# Mutating a minibinder against a Neobacillus YpoC family protein

The target was a YpoC family protein from Neobacillus.

Target sequence: MNNRGEAVAAILAEWEGIQKQLAPLFRARDSKNTKKWMERGINLYLQFLYLTNHETYPPINRKRYDQFLFKPVNLEERIEFIKSRPEFYPSYRQLTELMNEQEKQFAKSNIKKKSSRQ

Starting binder: MTEKEEEDVEKLVRLIEKSVDMGKKLSESEKKFVRENYKKLAKEYPPGLIGEEAEKKFRKKYL

Computed backbone of the complex, before any changes:
């Protein structure tokens, strides 16, 4: 019984589907549709972030990024970069990196807790 | 960022992908581009764009 593991698997499967949609859109320079799928990817990343930190998504009140224990370095700056230029290929690469790093953070969150809290 | 800077950042990101993700060598013109532009362009995007370890390996190899 690993509900969080199943949820992560679903998130990663959905991310793969989003990537498959985005690849041809970047090649075609289809800005409008690229923005739509990038927004879905950003929301999916937020779902992953909240899940990793044992928070409900969508939240009733959004948390500031500095309130998450298990998150990538420089998360706020990186998310703002992506949101400001969603049709920019480096934004897609940044989002891909955030997804990869969050998977590592999820693994850390699943390790049996020790006394040392951050 | 200007439109020219955005184009150059995208080019740099693609070259890092070519080297790190695909394991391919850069051409001499691509190496020249990296040497001339990496430092300037790296200031224009957040740290960790392609992953800190990948970027470190790339810098060691071409800079």
């Amino acid at each position: 019984m690993n509900n969080r593991g199943e949820a992560v698997a679903a998130i990663l499967a959905e991310w793969e589907g989003i990537q498959k949609q985005l690849a041809p859109l970047f090649r075609a320079r289809d800005s409008k549709n690229t923005k739509k799928w990038m927004e879905r990817g950003i929301n999916l990343y937020l779902q992953f972030l909240y899940l990793t930190n044992h928070e409900t998504y969508p939240p009733i009140n959004r948390k500031r990024y500095d309130q998450f224990l298990f998150k990538p370095v420089n998360l706020e700056e990186r998310i703002e970069f992506i949101k400001s230029r969603p049709e920019f290929y480096p934004s897609y690469r940044q989002l891909t990196e955030l997804m990869n790093e969050q998977e590592k953070q999820f693994a850390k969150s699943n390790i049996k807790k020790k006394s040392s809290r951050q | 960022m200007t439109e020219k800077e955005e184009e150059d950042v995208e080019k740099l990101v693609r070259l890092i992908e070519k080297s790190v993700d695909m394991g391919k060598k850069l051409s001499e013109s691509e190496k020249k581009f990296v040497r001339e532009n990496y430092k300037k362009l790296a200031k224009e995007y957040p740290p960790g764009l392609i992953g800190e370890e990948a970027e470190k390996k790339f810098r060691k190899k071409y800079l």

All structures and outcomes were computational predictions, and none was checked by experiment.

## Round 1: E6N and P47R

Computed binding went down with E6N and P47R, so the starting design stayed. Binder E6 had formed a salt bridge with target R85 and rested against F88, while binder P47 had grazed target N74, E77 and R78. The variant could not be placed reliably, though losing E6's charge was a plausible cost.

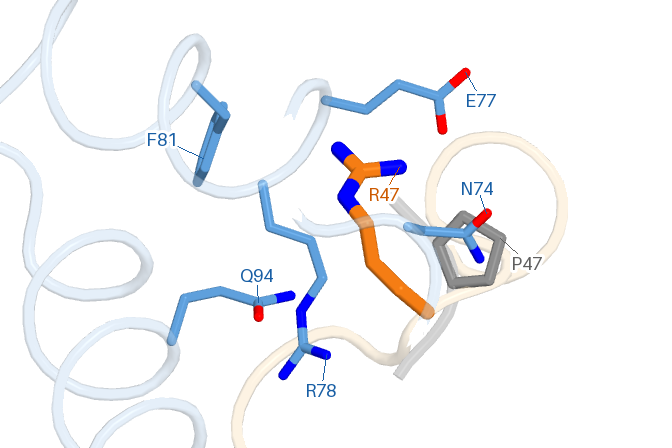
P47R near target N74, E77 and R78, with the old side chain gray, the new one orange and target residues blue. Only one of the repeated predictions is pictured each time, with dashes for its possible hydrogen bonds; only those that persist from model to model count as bonds in the text.

## Round 2: Y45L

Y45L raised computed binding and was carried forward. In the binder's loop, tyrosine had leaned on target F81, whereas leucine made no consistent contact. Binder G48 gained a backbone hydrogen bond to target R78, suggesting that the smaller side chain let the loop settle differently.

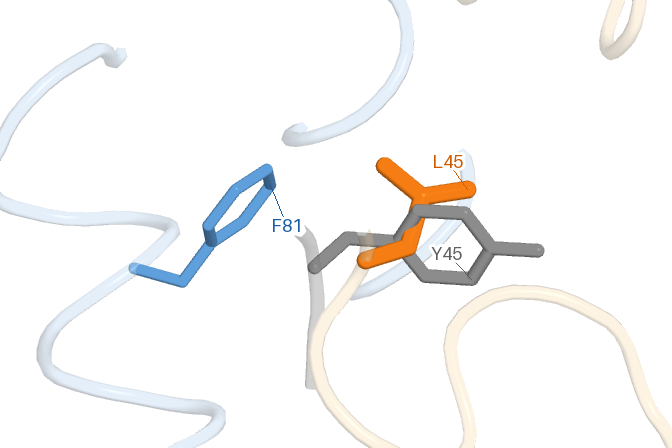
Y45L beside target F81.

## Round 3: E10R and G48A

With E10R and G48A, computed binding fell sharply, and both were dropped. Binder E10 had touched target Y89, and G48 had supplied the backbone bond to target R78. No dependable complex emerged to show whether the charge reversal or the added methyl group mattered more.

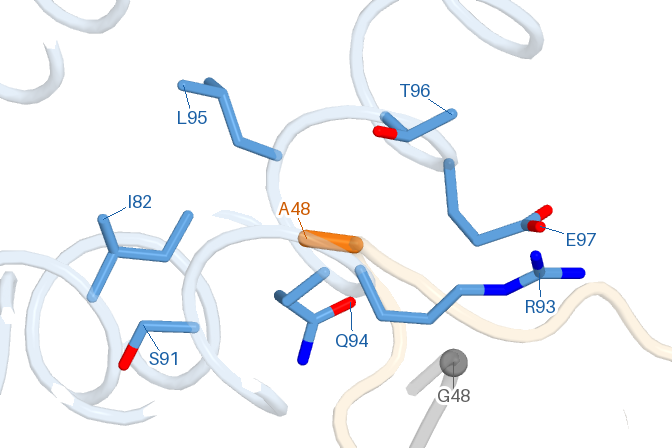
G48A laid onto the earlier design's pose, near target R93, Q94 and E97.

## Round 4: E17D and G48P

E17D and G48P sent computed binding far up, giving a new best design so far. On the binder's first helix, the shorter D17 kept the hydrogen bond to target Y89 and the salt bridge to R93. Binder P48 nestled against target V73 and R78, and the backbones of binder P46 and P48 bonded to target Q94. Binder L45 also reached target P90, although other loop contacts were lost. Proline may have stiffened the loop in a useful shape, but neither mutation was tested alone.

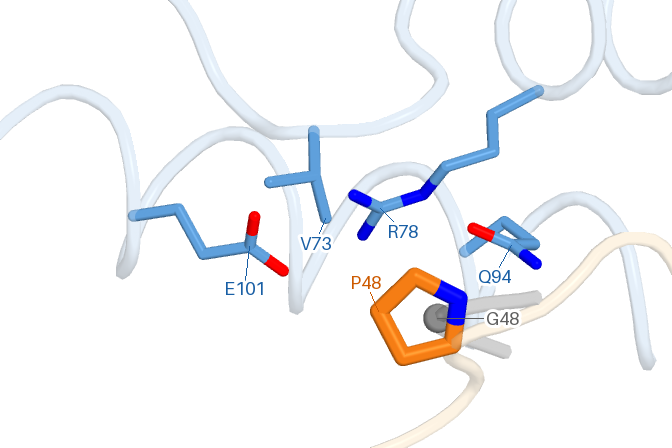
G48P with target V73, R78, Q94 and E101.

## Round 5: V13I and R14K

The pair V13I and R14K lowered computed binding and was discarded. Binder I13 still met target Y89, P90 and R93, and binder K14 still touched target Y89 near the like charge of R29. Binder L49 lost contact with target R93, perhaps reflecting a small shift in fit.

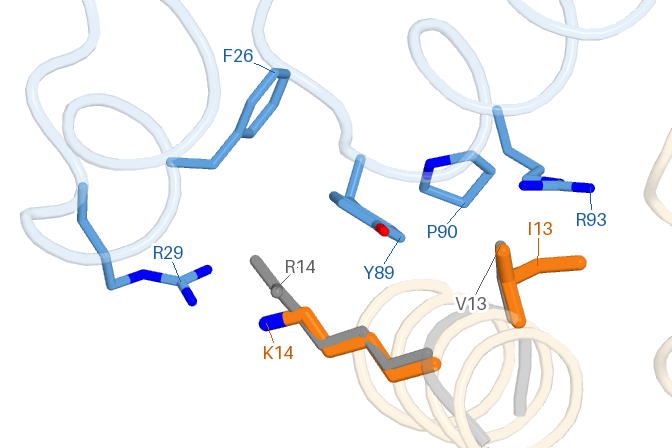
V13I and R14K with target R29, Y89, P90 and R93.

## Round 6: L45K and L49M

After L45K and L49M, computed binding dropped steeply, so neither was kept. Binder L45 had covered target F81 and P90, and binder L49 had lain along target R93 and Q94. The new arrangement was uncertain, but a charged lysine would be expected to suit the nonpolar F81 patch poorly.

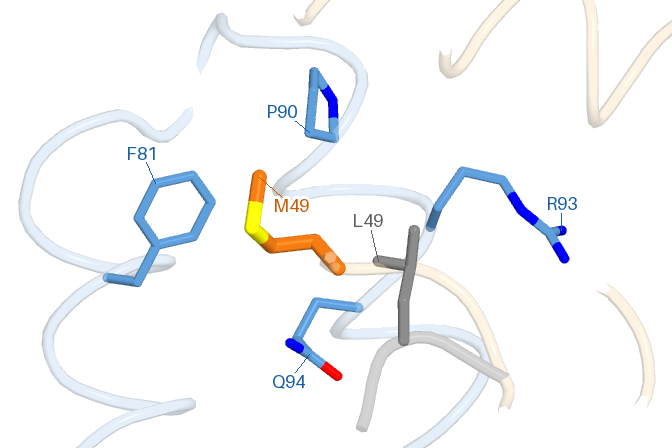
L49M near target F81, P90, R93 and Q94.

## Round 7: E6V, V9R, P46S and G51H

Together, E6V, V9R, P46S and G51H drove computed binding far down and were rejected. They removed the acid paired with target R85, put a charge where valine had met target F88, and replaced the proline lying against target E77, R78 and F81. Binder G51 had only brushed target E97. Without a trustworthy placement, the cause remained open.

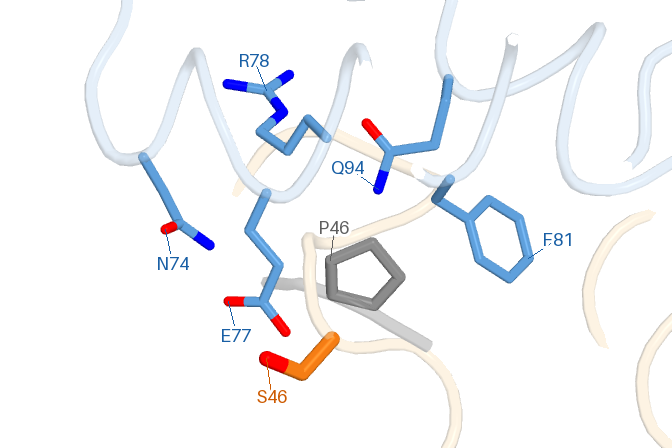
P46S overlaid on the earlier design's pose, with target E77, R78, F81 and Q94.

## Round 8: E44V and P47K

Computed binding went up with E44V and P47K, and both were retained. Position 44, on the binder's second helix, still only skimmed target F81, and binder K47 preserved the backbone bond to target N74. Binder I50 gained contact with target R93, but the mutated residues' own contacts did not explain the rise.

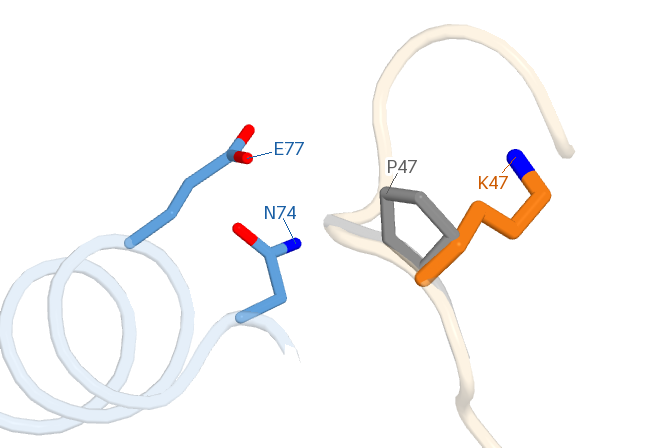
P47K beside target N74 and E77.

## Round 9: P46L

P46L alone brought computed binding far down, so proline stayed. It had fitted against target E77, R78 and F81, with its backbone bonded to Q94. Leucine left the binder without a convincing placement, suggesting that the loop relied on proline's compact ring or restricted backbone.

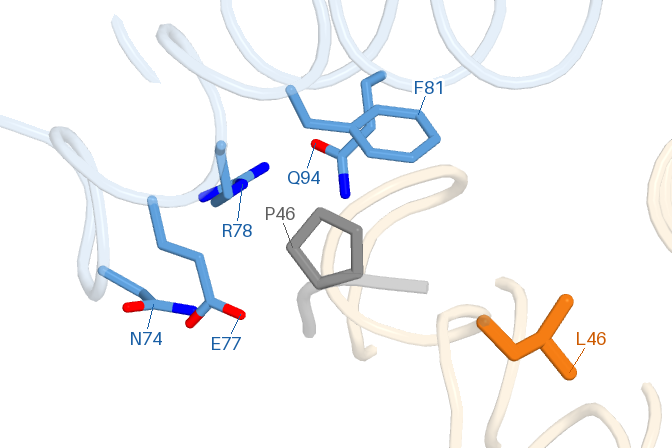
P46L superimposed on the earlier design's pose, with target E77, R78, F81 and Q94.

## Round 10: I50H

With I50H, computed binding declined, and isoleucine was kept. Histidine maintained the loop's contact with target R93 and added a hydrogen bond to it. That bond may not have repaid the cost of drawing polar groups out of water.

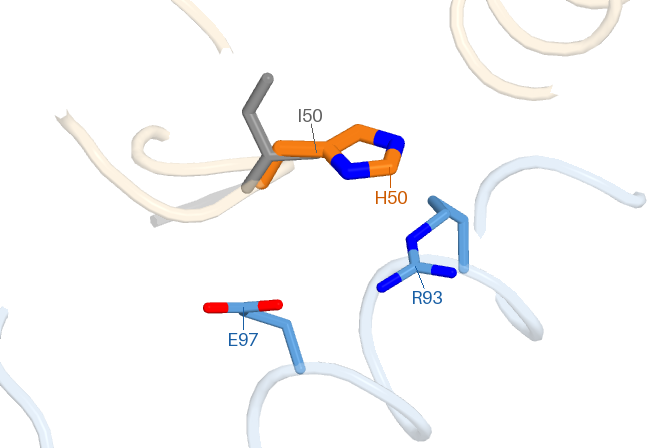
I50H beside target R93 and E97.

## Round 11: E6I, V9L, L45F and L49M

E6I, V9L, L45F and L49M took computed binding down and were set aside. The larger binder residues L9 and F45 touched more of the target, but I6 could not form the salt bridge to target R85. Binder M49 left target R93, and binder P48 lost a backbone bond to target R78 present in the best design so far. Extra hydrophobic contact apparently did not offset these losses.

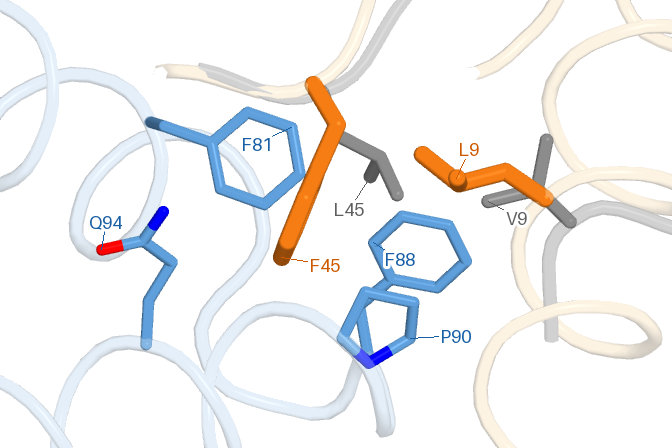
L45F and V9L with target F81, F88, P90 and Q94.

## Round 12: V13Y and L45Y

Computed binding fell a long way with V13Y and L45Y, and neither was adopted. Both tyrosines kept their predecessors' partners, yet binder L49 came away from target R93 and Q94, and binder P48 lost its bond to target R78. The bulky rings may have displaced the loop.

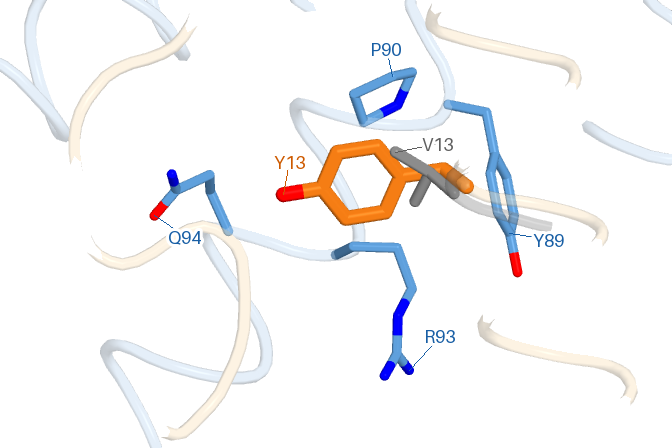
V13Y with target Y89, P90, R93 and Q94.

## Round 13: E10W, R14K, D21E and G51P

Combining E10W, R14K, D21E and G51P lifted computed binding, making this the best design so far. Binder W10 gave up a salt bridge to target R29 but spread across F26, R29, F88 and Y89, a largely aromatic surface suited to its broad ring. Binder E7 took over the salt bridge, and K14 no longer sat near target R29's positive charge. Binder E21 lay against target R93 while staying paired with it, and binder P51 traded a backbone bond to target E97 for packing. No single mutation could be credited.

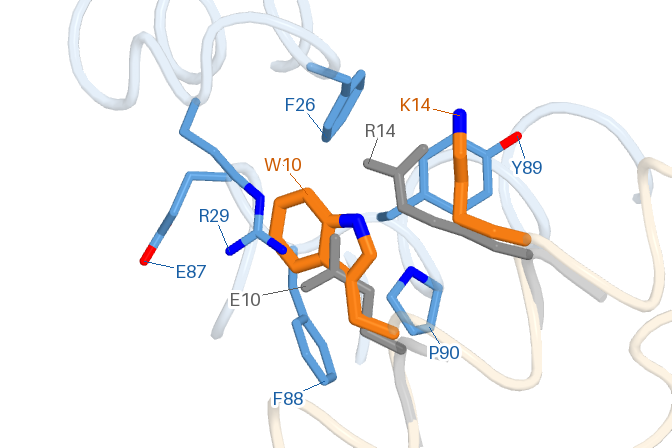
E10W and R14K with target F26, R29, F88 and Y89.

## Round 14: D17Y and I50V

D17Y and I50V cut computed binding severely and were dropped. Binder D17 had bonded to target Y89 and R93, and binder I50 had rested on that arginine. The variant's position was unresolved, but tyrosine could not have replaced the negative charge.

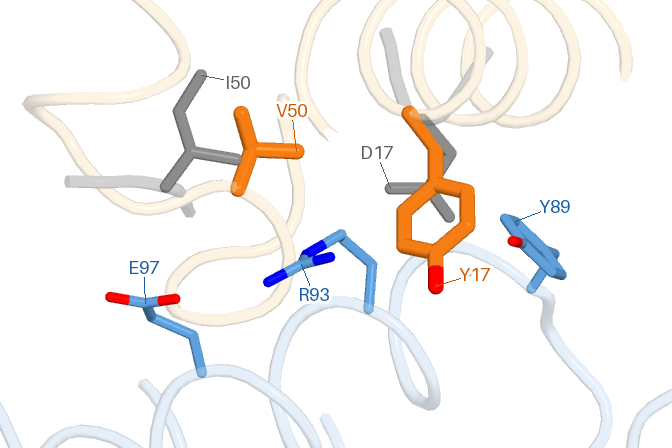
D17Y and I50V laid onto the earlier design's pose, with target Y89, R93 and E97.

## Round 15: E6D and V13F

Under E6D and V13F, computed binding went far down, and the pair was rejected. The shorter binder D6 made no salt bridge to target R85, and binder F13 lost target P90. Binder K14 and D17 also stopped packing against target Y89, as though the larger ring had nudged the helix.

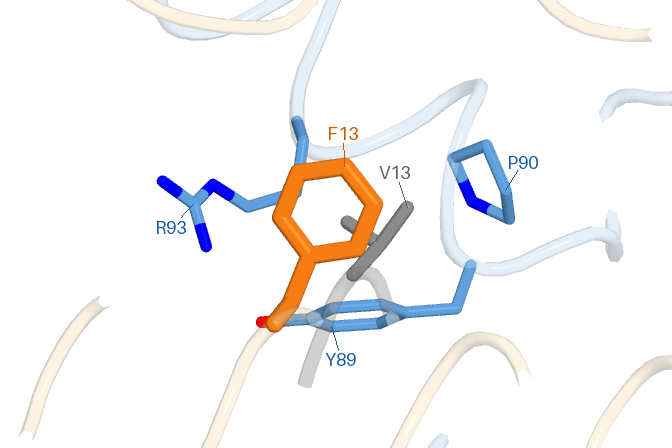
V13F with target Y89, P90 and R93.

## Round 16: E6D and I50E

E6D with I50E produced a large fall in computed binding, so neither was kept. No reliable complex was predicted. Aspartate may again have fallen short of target R85, while glutamate replaced a hydrophobic contact with target R93 and had no assured salt bridge in return.

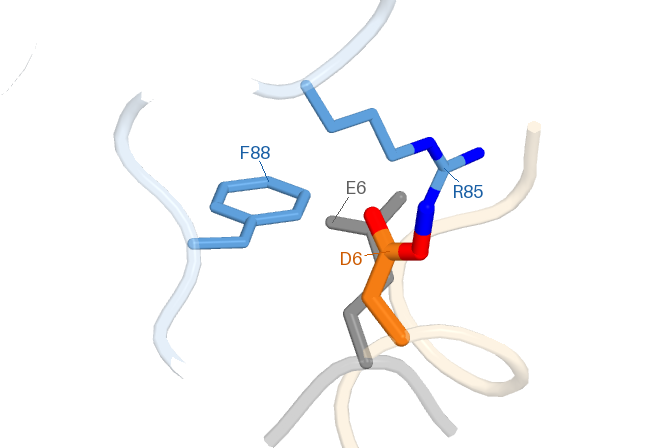
E6D near target R85 and F88.

## Round 17: M1Y and V13F

Computed binding dropped sharply with M1Y and V13F, and both were discarded. At the binder's N terminus, Y1 added contacts with target F81 and R85. However, binder W10 lost target F88, and binder K14 and D17 lost their packing against target Y89. The latter losses echoed round 15, pointing tentatively to F13.

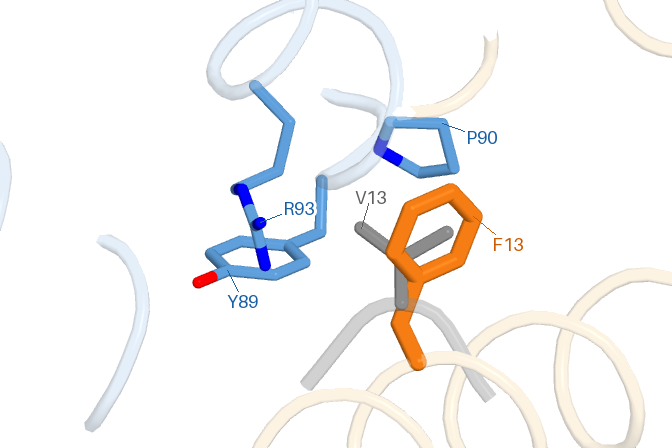
V13F beside target Y89, P90 and R93.

## The final design and what the predictions favored

The best design overall came from round 13: MTEKEEEDVWKLVKLIDKSVEMGKKLSESEKKFVRENYKKLAKVLPKPLIPEEAEKKFRKKYL

It carried E10W, R14K, E17D, D21E, E44V, Y45L, P47K, G48P and G51P, and its computed binding was far above that of the starting design.

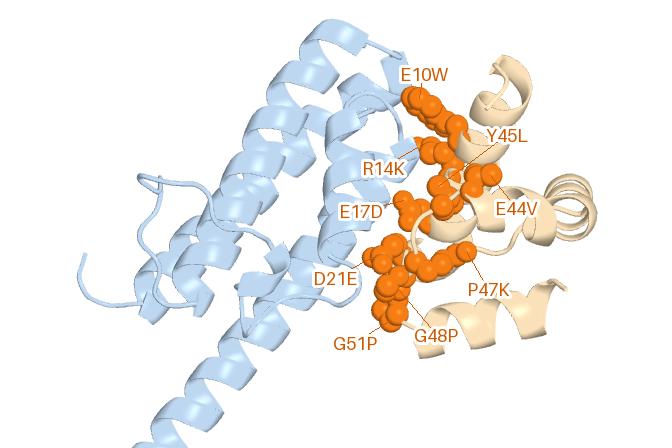
The whole final complex, with the target pale blue, the binder pale orange and side chains that differ from the start as orange spheres.

On the binder's first helix, the predictions favored hydrophobic contact with target F88, Y89 and P90, flanked by acids. That meant tryptophan at binder position 10 and compact valines at 9 and 13. Binder E6 paired with target R85, binder E7 with target R29, and binder D17 and E21 with target R93.

In the binder's loop, they favored leucine at 45 against target F81, prolines at 46 and 48 around target R78, and aliphatic side chains at 49 and 50 along target R93. Only the preferences at 45, 46 and 50 were isolated by single mutations.

The predictions argued against aromatic bulk at binder positions 13 and 45, replacing P46, polar residues at 50, shortening or removing the acid at 6, and removing the acid at 17. Added contacts generally did not help when the existing salt bridges or the loop's fit were lost.